Interviewer: What is the target, and where does the binder sit?

Designer: The target is the chi subunit of DNA polymerase III from Pseudomonadota. A 70-residue minibinder lays a loop across a site formed by target helices and strands, while its two helices cover a neighbouring patch of aromatic and charged residues. All the complexes are modelled, so structures and binding outcomes alike are predictions, not measurements.

Interviewer: The target sequence is: MRVDFYQLSRDPAEAALPLIARATLKAGERLLVVSGDEGQRGRISEALWSKLADSFLAHGDAGGPDDARQPILLSDRPDPANGARYMAIADGMWRDGEPPFERVFFMFDEQTLQPARDCWRMLGNRDALERRFWKQQDGKWVEGP

The starting binder, our first lead, is: NSSDSESDIDNIIKYMNSPEEDTELSKIKKILTKIFHKFIKKLEESGKFTSSEIIELRLEFAEFIKELKQ

A model of the two together, with the target as the first chain:
């Protein structure tokens, strides 16, 4: 499993998620997006409709009869009902998937920095897990210190 | 600072850093997506269509946009 830590600065998770989603779909993968905040899930959905509109990032909210059809699924739990092998955590609260995801995009900000550091150390104790740290500089994501 | 051993560049990060397209086709796709979004909202608000019917339209539109070229 690989976990990429994305340190959000001025932009919220909603700004980065369309980019992650486009990249995931281009890789031939599906995405599960997790946030416990219904308001944030709504803002993520609006961003998926509007930010990269030329890519048309088809998505839906989890909990319906058509979850298995969604290329991008928005949920409050780490349940890949759409068959996603990739998960994005948008609210800075770490969640393990069952079965494990192949890729996790873990987004955190100043308010969730300490929990993210604790999560970084915890994941370092796991076998067969890669961790990388990314930050945004001049509108691009670059590997951090 | 550039002498570190090369790390594998993740294809996801590469796509995330890709510049936005600024072609006439890209502009048309953005317009079509905005129109489609308003259309879907009207269908949902009408109450005359099931969620499965709406999702079918969204998935067909996704395929149309993906196949739309030049």
């Amino acid at each position: 499993m690989r976990v990429d830590f994305y340190q959000l600065s001025r932009d919220p998770a909603e700004a980065a998620l369309p980019l992650i989603a486009r990249a995931t779909l281009k890789a031939g993968e599906r995405l599960l997006v997790v946030s416990g905040d219904e308001g944030q899930r709504g803002r993520i959905s609006e961003a998926l409709w509007s930010k990269l509109a030329d890519s048309f990032l088809a998505h839906g909210d989890a909990g319906g009869p058509d979850d298995a059809r969604q290329p991008i699924l928005l949920s409050d739990r780490p349940d890949p009902a759409n068959g996603a092998r990739y998960m994005a955590i948008a609210d800075g609260m770490w969640r393990d998937g069952e079965p494990p995801f192949e890729r996790v995009f873990f987004m955190f900000d100043e308010q969730t920095l300490q929990p993210a550091r604790d999560c970084w150390r915890m994941l370092g104790n796991r076998d067969a897990l890669e961790r990388r740290f990314w930050k945004q500089q001049d509108g691009k994501w670059v590997e951090g210190p | 600072n550039s002498s570190d051993s090369e790390s594998d560049i993740d294809n996801i990060i590469k796509y995330m850093n890709s510049p936005e397209e600024d072609t006439e086709l890209s502009k048309i796709k953005k317009i079509l997506t905005k129109i489609f979004h308003k259309f879907i909202k009207k269908l949902e608000e009408s109450g005359k269509f099931t969620s499965s019917e709406i999702i079918e339209l969204r998935l067909e539109f996704a395929e149309f946009i993906k196949e739309l070229k030049q």

Is the variant with I12Y and S52A expected to keep, gain or lose binding? Binder loop residue I12 touches target A23, R103 and F105, while S52, in helix 2, hydrogen-bonds to target D66.

Designer: It is expected to keep it, and the lead stands. Y12 adds target I20 and a hydrogen bond to target T24. A52 cannot bond to D66, but binder S51 takes over, which may cushion the loss.

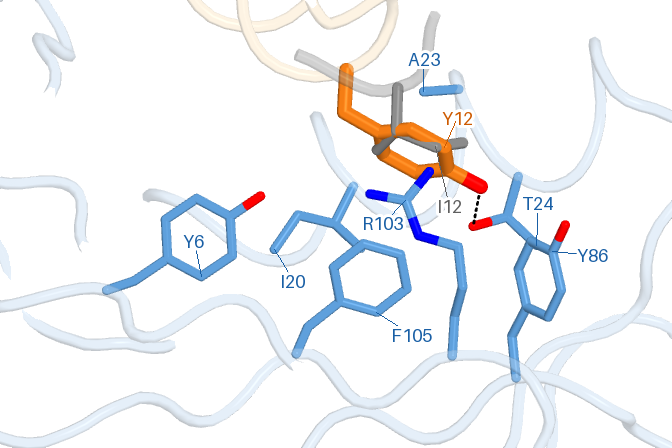
I12Y near target I20, A23, T24, R103 and F105, with the old side chain gray, the new one orange and target residues blue. Throughout, dashed lines are the polar contacts of just the one model drawn; the text follows the consensus of the predictions, so the two can differ.

Interviewer: Would K29R with L59V give me a better binder? K29, in helix 1, rests against target D54, and L59, in helix 2, against target R69.

Designer: No, a worse one is predicted. R29 bonds to the backbone of D54, but V59 hardly reaches R69, and binder R58 and I65 lose target W49 and F56 respectively. Looser packing along helix 2 may outweigh the new bond.

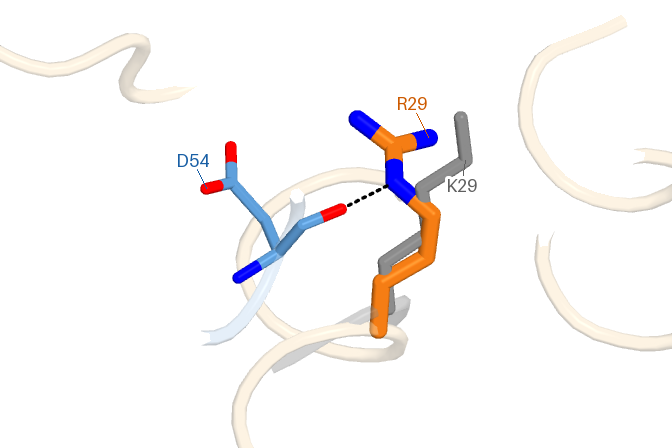
K29R beside target D54.

Interviewer: Is binding preserved with E20V and S26H? Loop residue E20 touches target L52, and S26, in helix 1, hydrogen-bonds to target D54.

Designer: No, predicted binding falls sharply. No reliable pose emerges, so the new contacts are unknown. Histidine may be too bulky to reproduce serine's bond, though either substitution could be responsible.

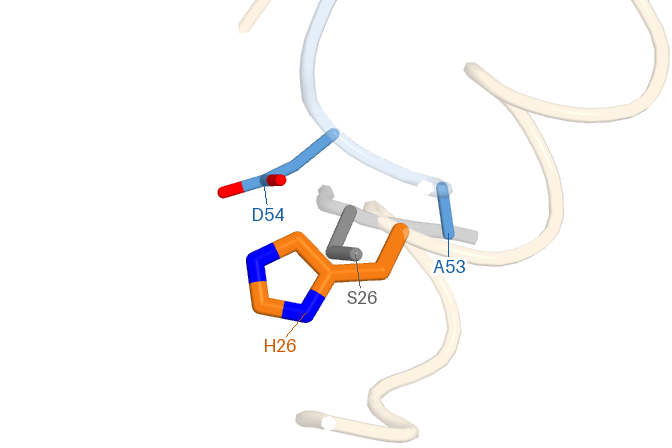
S26H near target A53 and D54.

Interviewer: Would F36H with I55L lose grip? F36, in helix 1, meets target W49 and F56, and I55, in helix 2, meets target D66.

Designer: Yes, the modelled grip loosens greatly, and the binder's placement becomes uncertain. A polar histidine plausibly suits those aromatic rings less than phenylalanine does, but I55L may contribute.

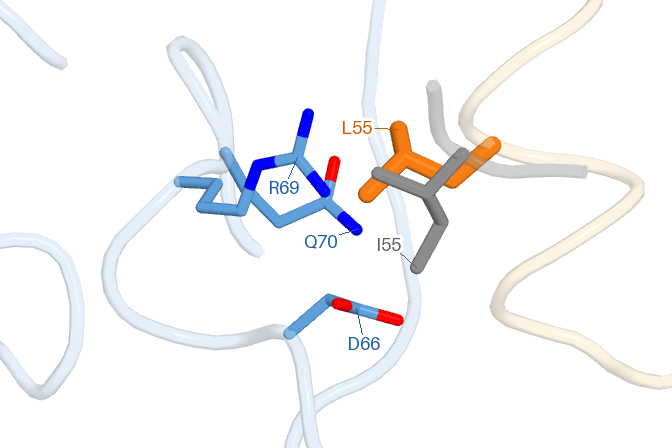
I55L near target D66, R69 and Q70.

Interviewer: What is expected of D8Y with F36Y? Loop residue D8 has no stable partner, and F36 lies against target W49 and F56.

Designer: A likely loss of binding. Y8 reaches target K26 and A27, but Y36 keeps only F56, and binder R58 loses its bond to the backbone of target H59. The added hydroxyl at 36 may fit poorly.

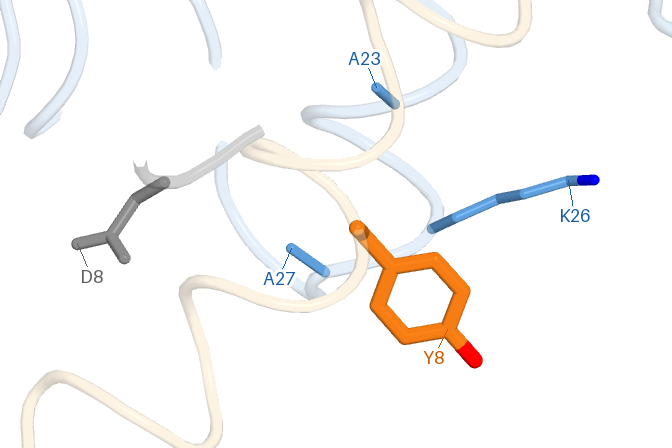
D8Y near target K26 and A27, with the old binder laid onto the new pose.

Interviewer: Would ordering S7D with F61L improve on the current lead? S7, in the loop, makes no lasting contact, and F61, in helix 2, touches target F56.

Designer: No, it is predicted to bind worse, with no dependable pose to explain why. Removing an aromatic partner of F56 is one possibility, and the added negative charge is another.

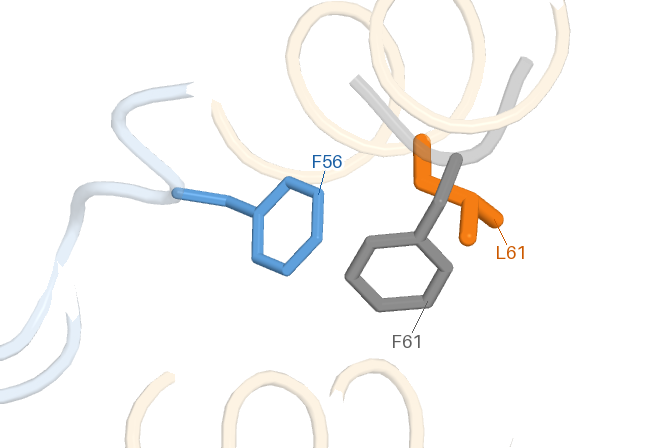
F61L beside target F56.

Interviewer: Does binding survive K30I with R58F? K30, in helix 1, touches target A53 and D54. R58, in helix 2, lies against target W49 and bonds to the backbone of target H59.

Designer: Computed binding is greatly reduced, and the complex has no trustworthy arrangement. Phenylalanine cannot supply arginine's hydrogen bond, a plausible cost that I cannot separate from K30I.

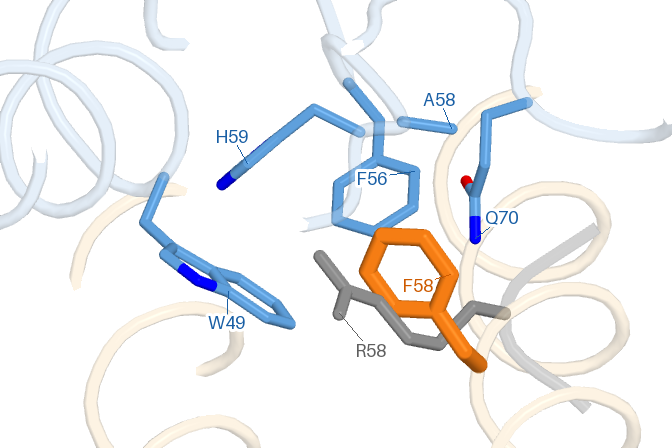
R58F near target W49, F56 and H59.

Interviewer: Would E21I with K29F weaken the grip? Loop residue E21 sits near the like charge of target D54, which binder K29 touches.

Designer: Yes, severely in the prediction, which leaves the pose unresolved. Any relief of repulsion may be outweighed by replacing a positive neighbour of D54 with a hydrophobic ring.

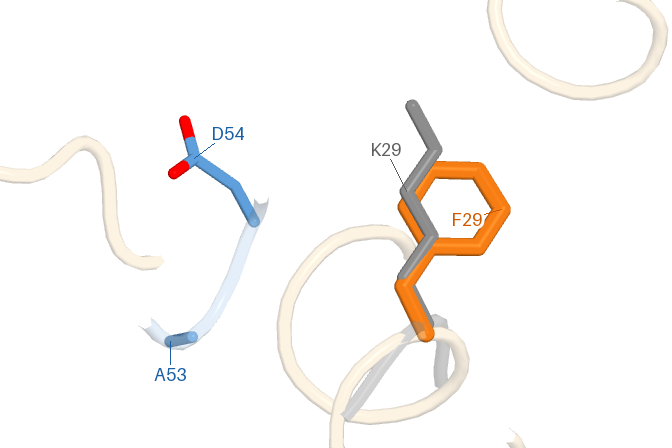
K29F near target A53 and D54.

Interviewer: Should E20D with F36H keep, gain or lose binding? E20 contacts target L52, and F36 contacts target W49 and F56.

Designer: It is expected to lose binding. The shorter D20 only grazes L52, and H36 retains F56 without W49. Tyrosine at 36 also loses W49, suggesting that phenylalanine bridges the two rings better.

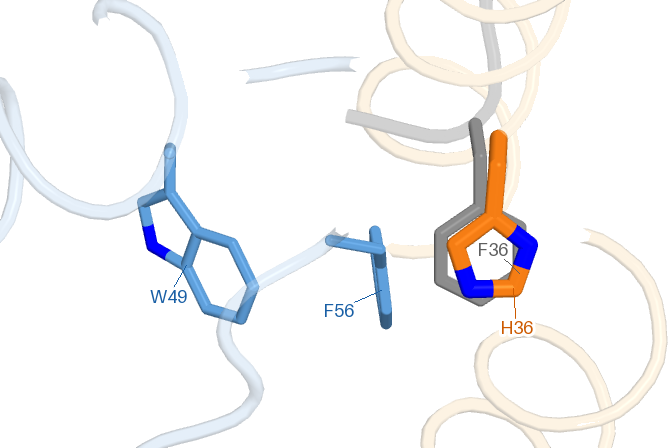
F36H beside target W49 and F56.

Interviewer: Would S7I with H37Q be a better binder? S7 has no regular partner, while H37, in helix 1, leans on target W49 and hydrogen-bonds to it.

Designer: No, the prediction is worse. I7 reaches target A27, and Q37 bonds to the backbone of W49 but gives up the packing. The salt bridge from binder K41 to target E46 also disappears, so the cost may lie around helix 1.

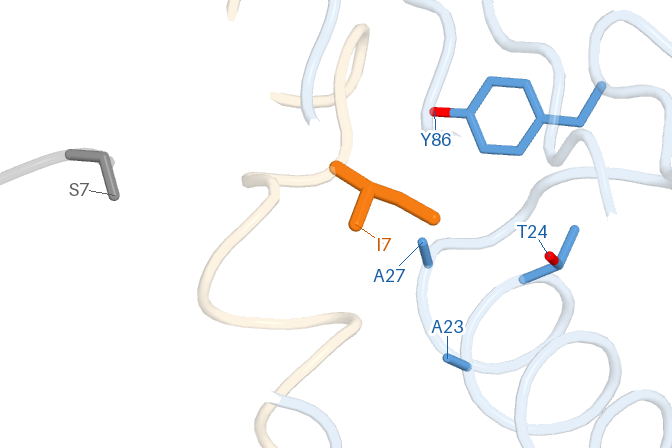
S7I near target A23 and A27, with the old binder laid onto the new pose.

Interviewer: Is binding preserved with F36K and I65F? Both F36 and helix 2 residue I65 touch target F56, and F36 also touches target W49.

Designer: No, predicted binding drops steeply, without a credible pose. Lysine puts a charge into an aromatic cluster, and the larger residue at 65 may crowd it.

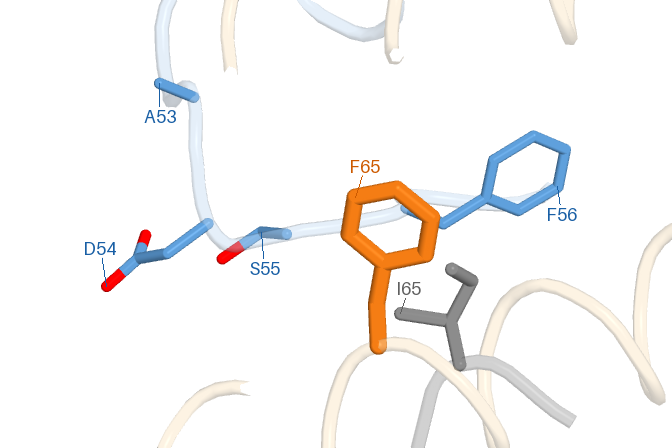
I65F near target S55 and F56.

Interviewer: Would the variant with S7L and F61P lose its hold? S7 lacks a steady contact, and F61 rests on target F56.

Designer: Yes, the modelled hold is far weaker, and the binder cannot be placed with confidence. Proline removes the aromatic ring and probably disrupts helix 2, although its effect is not isolated.

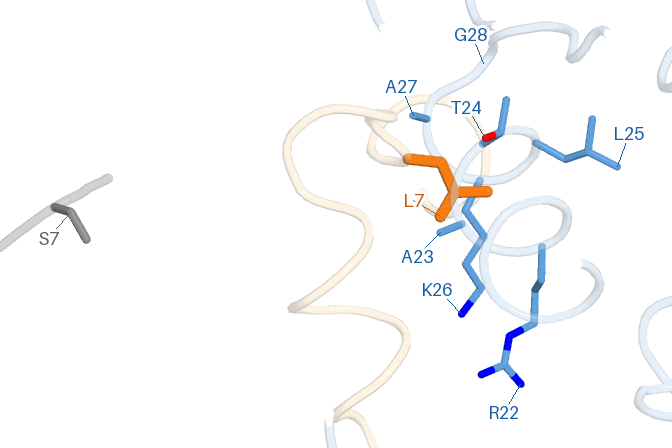
S7L near target A23, K26 and A27, with the variant laid onto the earlier design's pose.

Interviewer: What is the expectation for S7I with T33I? S7 has no settled partner. T33, in helix 1, touches target A53 and F56 and bonds to the backbone of A53.

Designer: A predicted gain, so this variant becomes the current lead. I33 gives up the hydrogen bond and lies against target D54, S55 and F56, while I7 only brushes target A27. Hydrophobic packing at 33 seems the likelier cause, since S7I also appears in a weaker variant, but neither is tested alone.

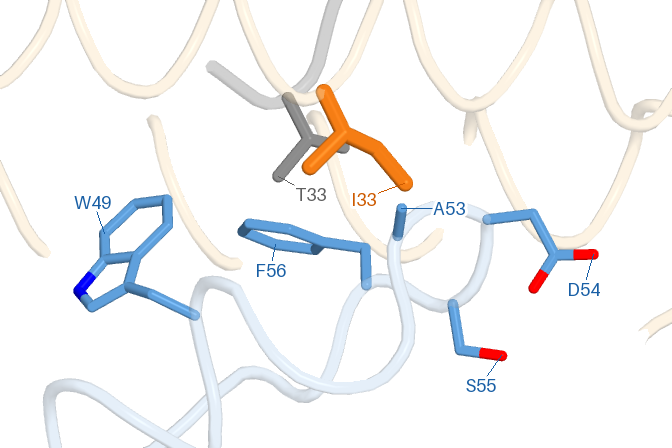
T33I among target A53, D54, S55 and F56.

Interviewer: Would adding I12P and I13L give a better binder than I have now? In the loop, I12 touches target A23, R103 and F105, and I13 touches target Y6 and W134.

Designer: Yes, a far better one is predicted, and both carry forward. P12 meets target I20, and L13 nestles among target Y6, A16, I20 and W141. Binder I7 gains target R22 and A23, and binder D4 makes a backbone hydrogen bond to target K26, though binder Y15 loses contacts. Proline may steady a loop shape that lets leucine fill this hydrophobic pocket.

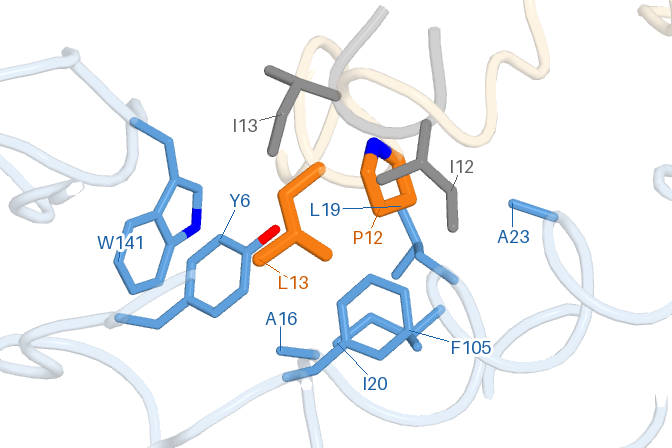
I12P and I13L among target Y6, A16, I20, F105 and W141.

Interviewer: Is binding preserved with K30A and I55T? K30 touches target A53 and D54, and I55 touches target D66.

Designer: Preserved and improved in the prediction, making this the current lead. A30 keeps only A53, and T55 still meets D66. The contacts do not explain the gain, though a small polar threonine may suit the acidic neighbour better.

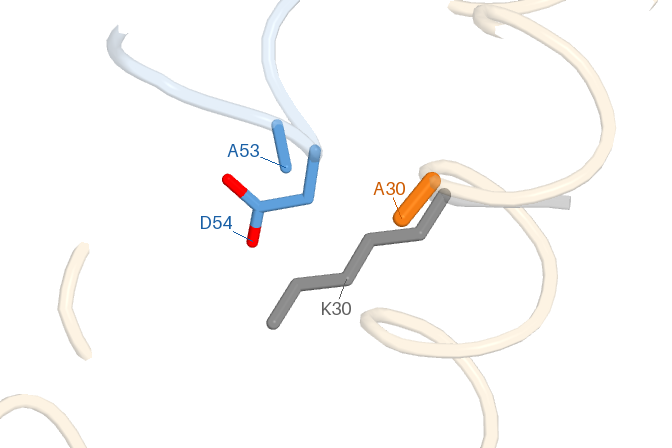
K30A beside target A53 and D54.

Interviewer: Would A30R with R58Q loosen the grip? A30 touches target A53, while R58 rests on target W49 and hydrogen-bonds to target H59.

Designer: No, the computed grip stays about the same, and the current lead is retained. R30 adds target D54. Q58 loses the H59 bonds but touches target W49 and F56, so those bonds appear replaceable, at least in this pairing.

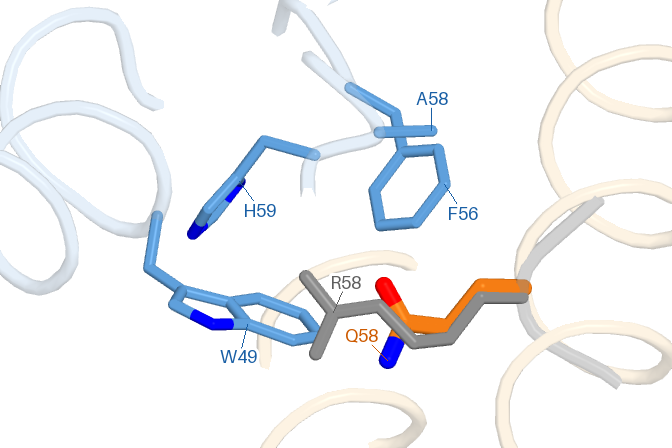
R58Q near target W49, F56 and H59.

Interviewer: Is L13I with I33V likely to keep, gain or lose binding? L13 sits among target Y6, A16, L19, I20 and W141, and I33 spans target D54, S55 and F56.

Designer: A large loss is expected. I13 leaves the pocket for target W134 and V142, the loop's backbone bonds to target K26 vanish, and V33 keeps only F56. Isoleucine branches closer to the backbone than leucine and may fit that pocket poorly, while the smaller valine could add to the loss.

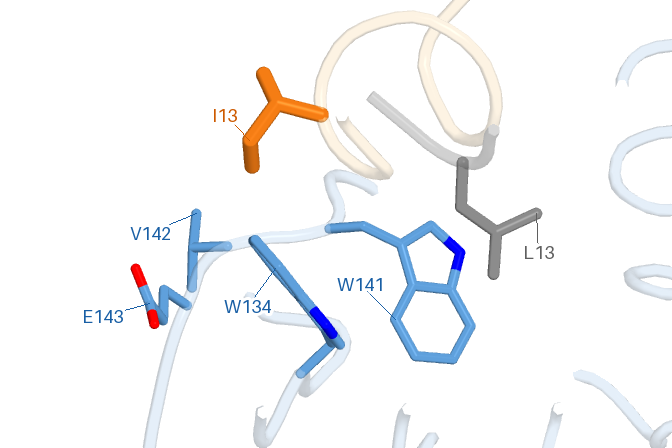
L13I near target W134, W141 and V142, with the old binder laid onto the new pose.

Interviewer: Would ordering H37N with F39L get me a better binder? Both are in helix 1, where H37 touches target W49 and F39 has no consistent target contact.

Designer: No, an equivalent one is predicted, so neither is kept. N37 skims target W49 and F56, and L39 still has no partner. Binder F36 and I40 lose W49, and binder K41 loses its salt bridge. The contacts do not explain why this costs so little.

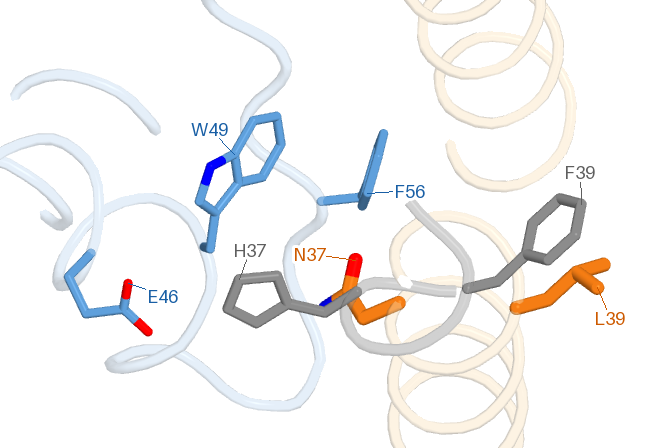
H37N and F39L with target E46, W49 and F56.

Interviewer: Which design is best overall?

Designer: The one carrying S7I, I12P, I13L, K30A, T33I and I55T. It is predicted to bind far better than the start, and its interface is modelled with confidence.

Its sequence is: NSSDSEIDIDNPLKYMNSPEEDTELSKIKAILIKIFHKFIKKLEESGKFTSSEITELRLEFAEFIKELKQ

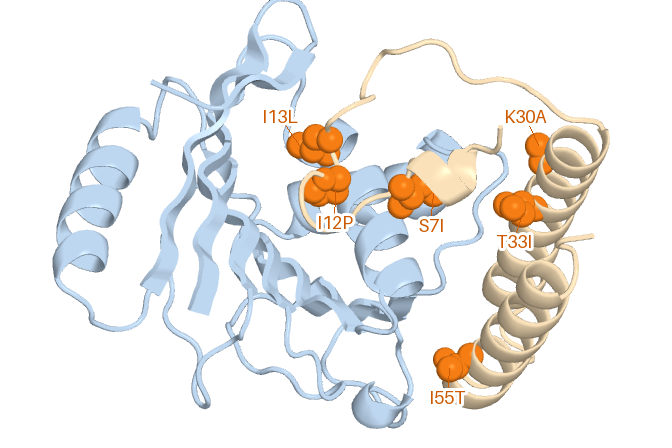
The final complex, with the target pale blue, the binder pale orange and side chains that differ from the start as orange spheres.

Interviewer: What does this target want from a binder?

Designer: The predictions favor closely fitted hydrophobic side chains in two areas. In the binder loop, they favor proline at 12 together with leucine at 13, with L13 and M16 sharing the surface around target A16, L19 and W141. Binder I7 and I9 cover the area around target A23. On the helices, they favor isoleucine at 33 and phenylalanine at 36 and 61, which join A62 and I65 around target F56, with F36 also reaching target W49.

Polar partners border these areas: binder S26 and K29 meet target D54, binder E56 pairs with target R69, and binder D10 pairs with target R2 and R132. Alanine at 30 with threonine at 55 is favored as a pair, and some polar replacements at 37 and 58 are tolerated.

The predictions argue against polar or charged residues at 36, leucine or proline at 61, and bulky rings at 26, 29 or 58. Each warning comes from paired substitutions, so the blame on any one position is an inference. Shape appears to matter as much as hydrophobicity, since even the conservative pair L13I and I33V brings a large predicted loss.